User: The target is a bacterial peptidase S24/S26A/S26B/S26C domain-containing protein.

Target sequence: MAEGFKARNLSVLAYANGFTLWHYITPDVAADVDTADYFLEARDMLRVGDFIIANTNRDATMSGGLFVVASSGANGVDVRDMTAIGTSNTD

Starting binder: DVYELDVKAKEEDGDQIFEGKVRNKSKSENVVLILRFVAPSGKSATVYLKLKPGDTMKFLNVIPLQ

All structures and binding outcomes here are computed, not measured.

What do the binder mutations D55E, M57L, F59Y and L60I do as a first step?

Advisor: Predicted binding is essentially unchanged, so the start remains the current lead. All four sit on strand 5. E55 and L57 lie against target Y15, Y59 meets target V12, and I60 meets target A7 and M45. The start has no reliable placement to compare with.

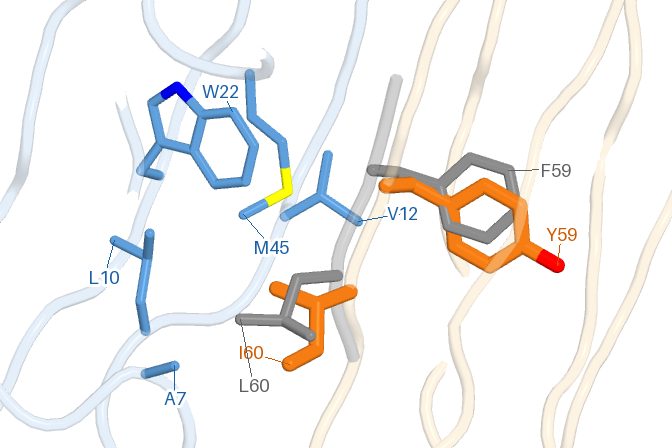
L60I and F59Y, with old side chains gray, new ones orange, and target A7, V12 and M45 blue. Here and below, any dashes link polar atoms that lie close in one sampled model; the text counts only contacts that most of the models share.

User: What about D13E, K50L and K58D?

Advisor: This variant ranks lower than the start. Neither design is docked with confidence, so contacts cannot explain why.

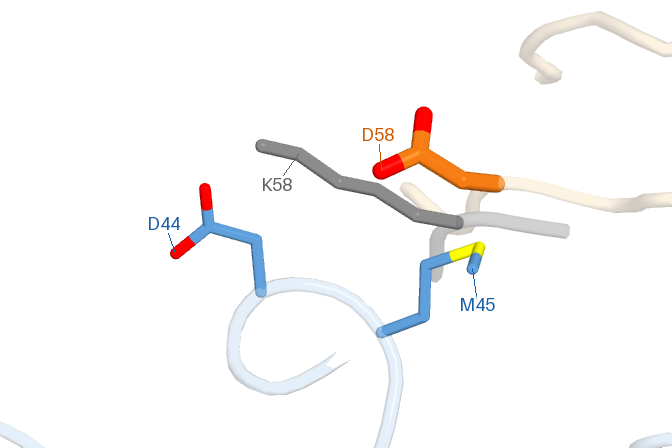
K58D beside target D44 and M45.

User: And Y48F, L60I and N61V?

Advisor: The calculation favors them, and this becomes the current lead. Backbone hydrogen bonds, like those between paired strands, join F48 on strand 4 to target Y15 and I60 on strand 5 to target V12. I60 also nestles against hydrophobic target A7, L10 and M45, while V61 grazes target S11 and V12. Shedding polar groups may suit this surface, though no mutation is tested alone.

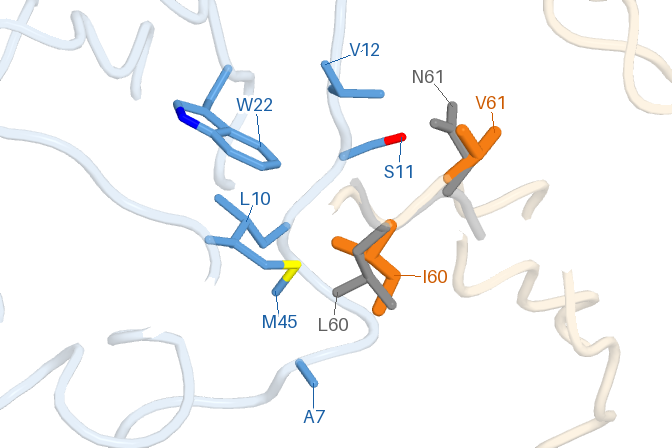
L60I and N61V near target A7, L10, S11, V12 and M45.

User: How do E12R, K50Y, K58E and F59Y fare?

Advisor: Predicted binding is sharply reduced, and they are dropped. The binder no longer has a dependable placement. K58 in the current lead forms a salt bridge with target D44, so reversing its charge is one plausible cause.

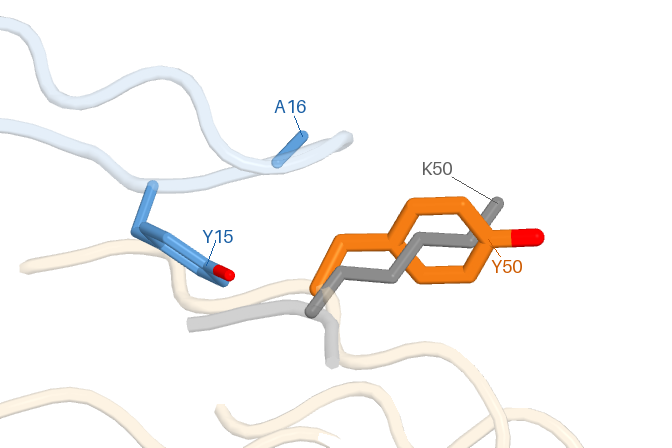
K50Y beside target Y15 and A16.

User: What happens with K8R, F48S and K50T?

Advisor: The predicted effect is negative. Binder position 8 has no stable contact either way, S48 and T50 keep the backbone bonds to target Y15, and T50 still meets target A16. The contacts leave the decline unexplained.

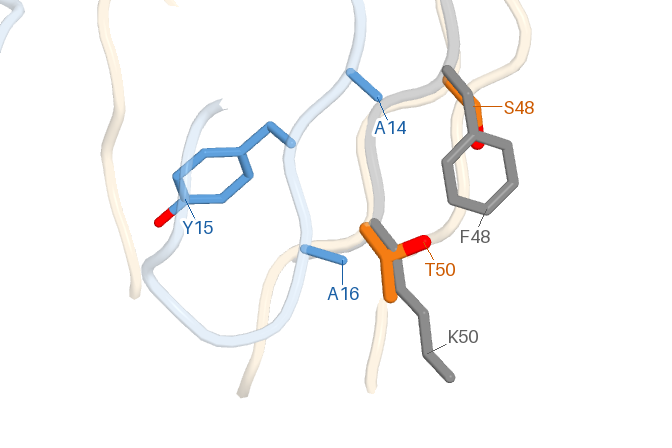
K50T and F48S near target A14, Y15 and A16.

User: What about E12V, M57I and K58V?

Advisor: They are disfavored by the calculation. V12 and I57 keep the old contacts, but V58 trades the salt bridge with target D44 for contact with target M45. Binder D55 also loses its bridge to target R47, so lost charge pairing may be the cost.

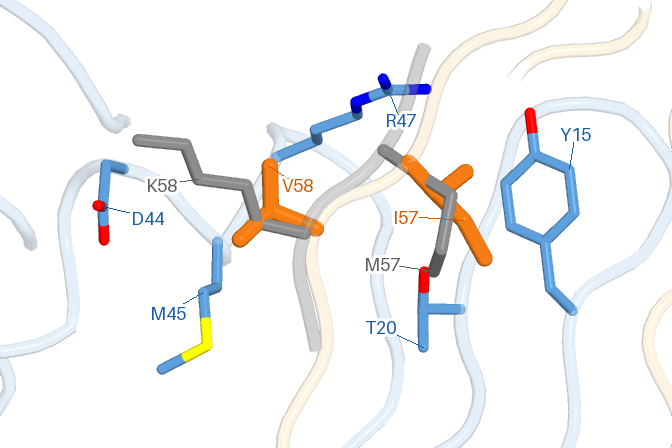
K58V and M57I near target Y15, D44, M45 and R47.

User: And R23H, K50T and V61L?

Advisor: Predicted binding is greatly improved, and all three carry forward. L61 rests against target V12, which valine only brushed, so its longer hydrophobic side chain may help. T50 preserves lysine's contacts, H23 has no stable target partner, and binder K58 gains contact with target M45. The credit cannot be divided.

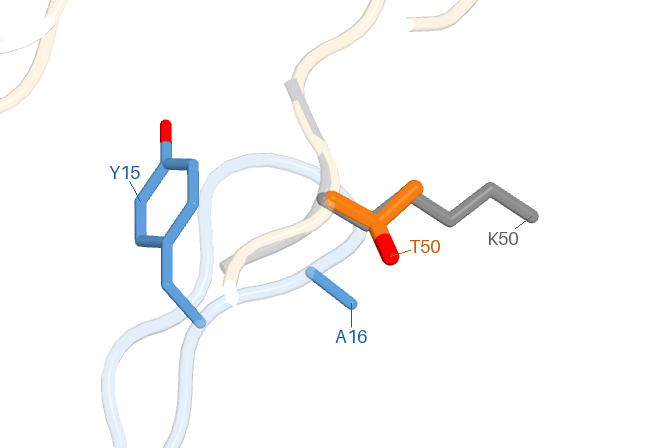
K50T beside target Y15 and A16.

User: What do V47I, K58R and I60L do?

Advisor: The design ranks lower, conservative as they are. I47 still meets target V12 and R58 still pairs with target D44. L60 loses isoleucine's contact with target L10, which may contribute in this combination.

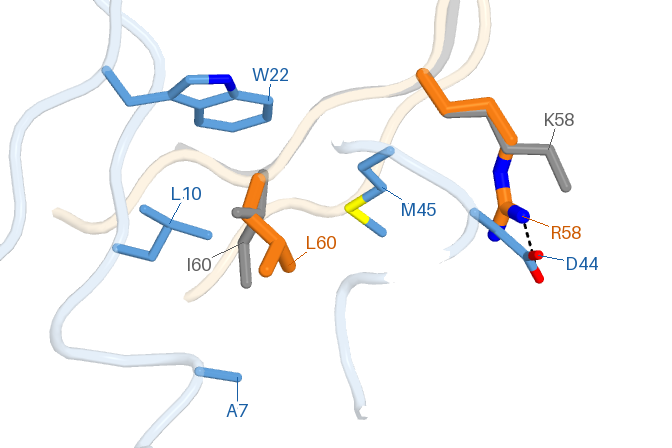
I60L and K58R near target A7, L10, D44 and M45.

User: How about D1S, F48P and K52L?

Advisor: The predicted effect is about neutral, so the current lead stays. P48 adds contact with target A14 and keeps the backbone bond to target Y15, while the two loop mutations change no contacts. Binder D55 and K58 lose packing against target Y15 and M45, respectively, perhaps offsetting the gain.

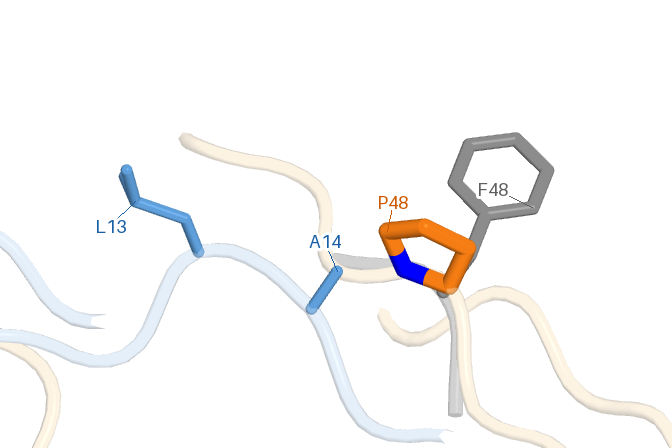
F48P beside target L13 and A14.

User: And D13E, I17L, E19R and F48P?

Advisor: This design is more likely to bind, by the model, and becomes the current lead. P48 again reaches target A14. The longer E13, in a loop, keeps the salt bridge to target R8 and now also lies against it. Either may help, although binder K58 loses its bridge to target D44. L17 retains contact with target R8, and R19 only skims the surface.

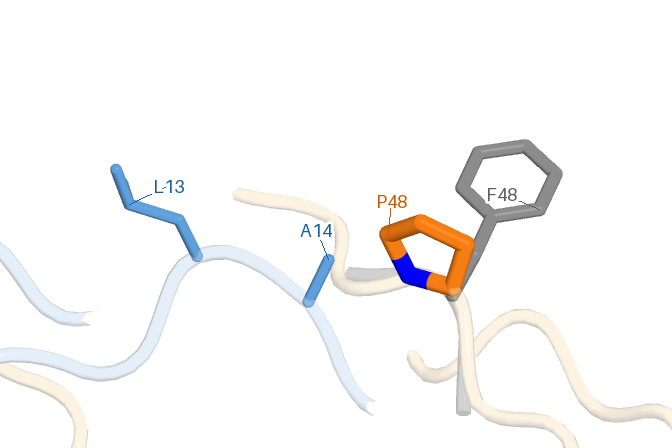
F48P with target L13 and A14.

User: What comes of K8R, T46D and K52L?

Advisor: Predicted binding is reduced. L52 sits more closely against target N17, but binder D55 and V62 lose packing against target Y15 and S11, respectively. D46 also brings a charge near hydrophobic target L13, a possible mismatch.

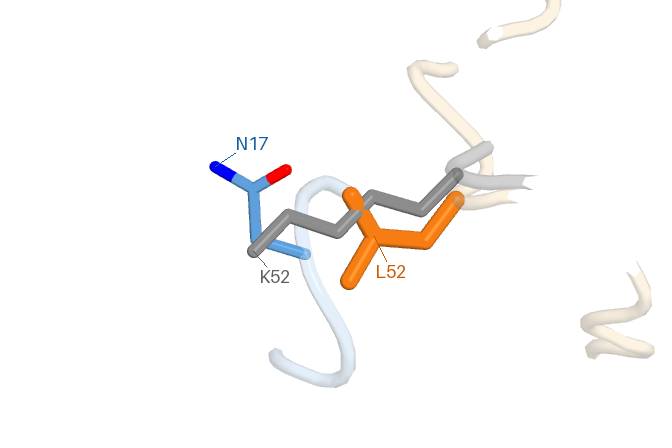
K52L beside target N17.

User: What about D15A, M57F and K58L?

Advisor: The calculation disfavors this step. F57 extends beyond target Y15 to target V12 and T20, and L58 keeps lysine's contacts. However, A15 on strand 2 cannot form aspartate's salt bridge with target R8, which may outweigh the added packing.

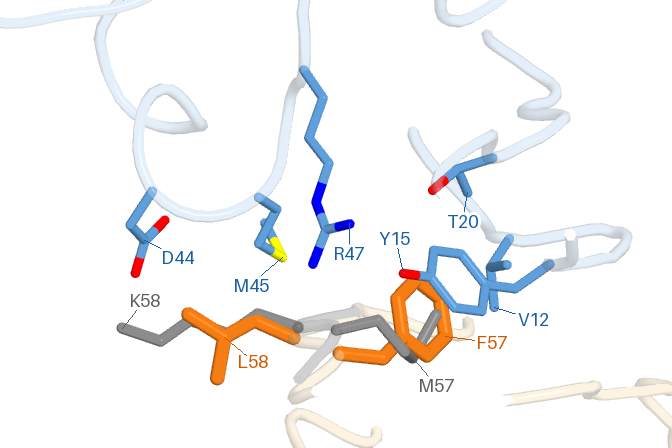
M57F and K58L near target V12, Y15, T20, D44 and M45.

User: And P48L, K52R and K58F?

Advisor: By the model, this variant is less likely to bind. L48 gives up proline's contact with target A14, and F58 loses lysine's with target D44, an acid poorly matched to an aromatic ring. Either loss could matter. R52, like lysine, only brushes target N17.

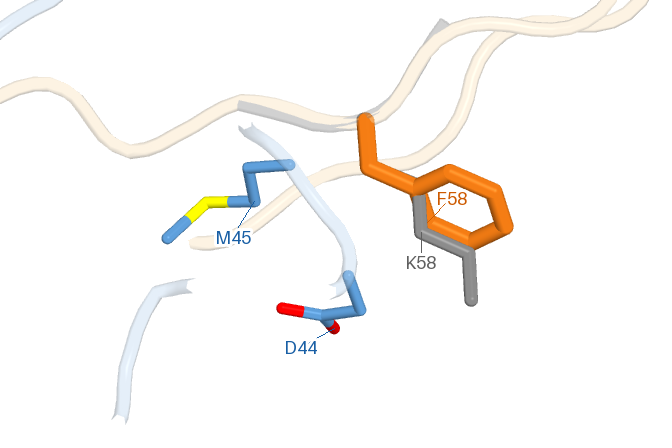
K58F beside target D44 and M45.

User: How do E12A, L49F and I60L compare?

Advisor: They rank lower than the current lead. F49 gains packing against target V12 and Y15, and L60 keeps all of isoleucine's contacts. But the small A12 scarcely reaches target R8 and binder L17 loses it, suggesting a cost to uncovering that arginine.

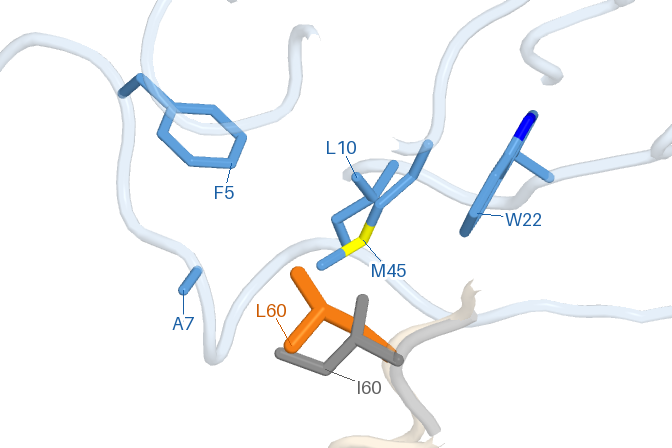
I60L among target F5, A7, L10, W22 and M45.

User: What do D15G, K52Y and D55S do?

Advisor: The predicted effect is strongly negative. Y52 settles against target N17, but S55 loses aspartate's hydrogen bond to target Y15 and salt bridge to target R47. Target R8 also loses its bridges to binder positions 15 and 13. Weakening both charged sites together probably explains the drop.

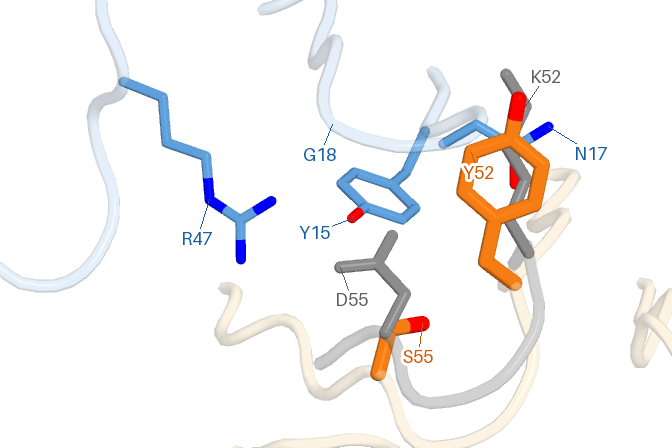
D55S and K52Y near target Y15, N17 and R47.

User: And S44T, I60L and V62S?

Advisor: Predicted binding is improved, making this the current lead. S62 on strand 5 adds a hydrogen bond to the backbone of target R8, which valine's side chain cannot make. L60 keeps isoleucine's contacts, T44 has no lasting ones, and binder K58 regains its bridge to target D44. The polar gains are a plausible reason.

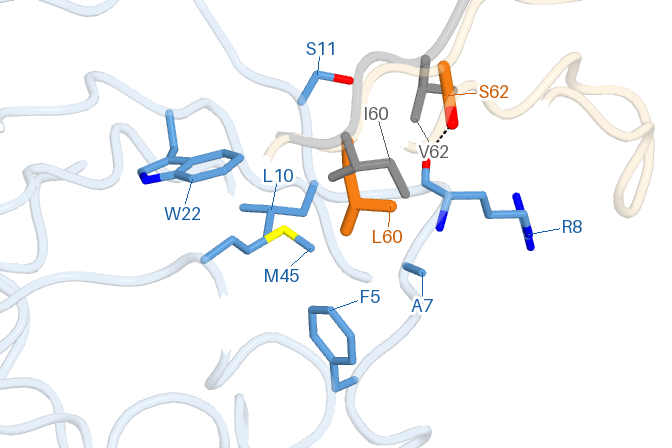
I60L and V62S near target A7, R8, L10, S11 and M45.

User: What about L17I, T50V and M57W?

Advisor: The design ranks about level, so the current lead stays. W57 adds contact with target V12 and a hydrogen bond to target T20, V50 loses target A16, and I17 shifts from target A7 to target R8. The larger ring brings no net gain in this combination.

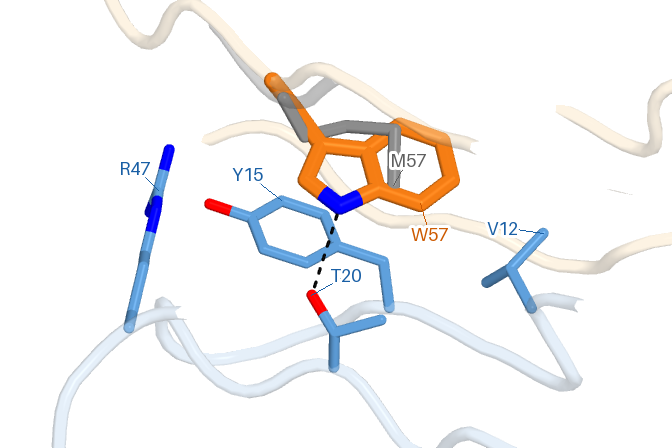
M57W near target V12, Y15 and T20.

User: Which design is best overall?

Advisor: The one from the S44T, I60L and V62S step, which ranks far higher than the start and has a confidently predicted interface. It carries D13E, I17L, E19R, R23H, S44T, Y48P, K50T, N61L and V62S, with position 60 back at leucine.

Its sequence is: DVYELDVKAKEEEGDQLFRGKVHNKSKSENVVLILRFVAPSGKTATVPLTLKPGDTMKFLLSIPLQ

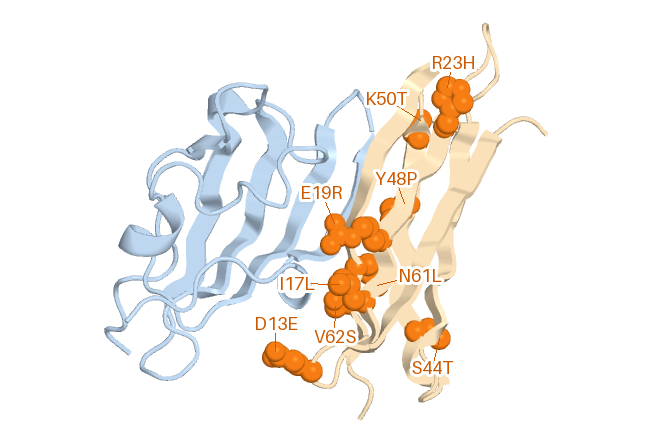
The whole final complex, target pale blue and binder pale orange, with side chains that differ from the start as orange spheres.

User: What does this target want from a binder?

Advisor: The predictions favor backbone pairing, from binder positions 48 and 50 to target Y15 and from position 60 to target V12, surrounded by hydrophobic side chains. Binder P48 meets target A14, binder V47, F59 and L61 cover target V12, and binder L51 and M57 meet target Y15. Leucine or isoleucine at 60 fits target A7, L10 and M45.

They also favor polar partners around that core: acids at binder positions 12, 13 and 15 for target R8, S62 for that arginine's backbone, D55 for target Y15 and R47, and K58 for target D44.

They argue against replacing binder E12, D15 or K58, since every step that does so ranks lower, and show no net benefit from aromatic bulk at binder positions 49 or 57. Because the mutations always come in groups, each of these preferences is an inference.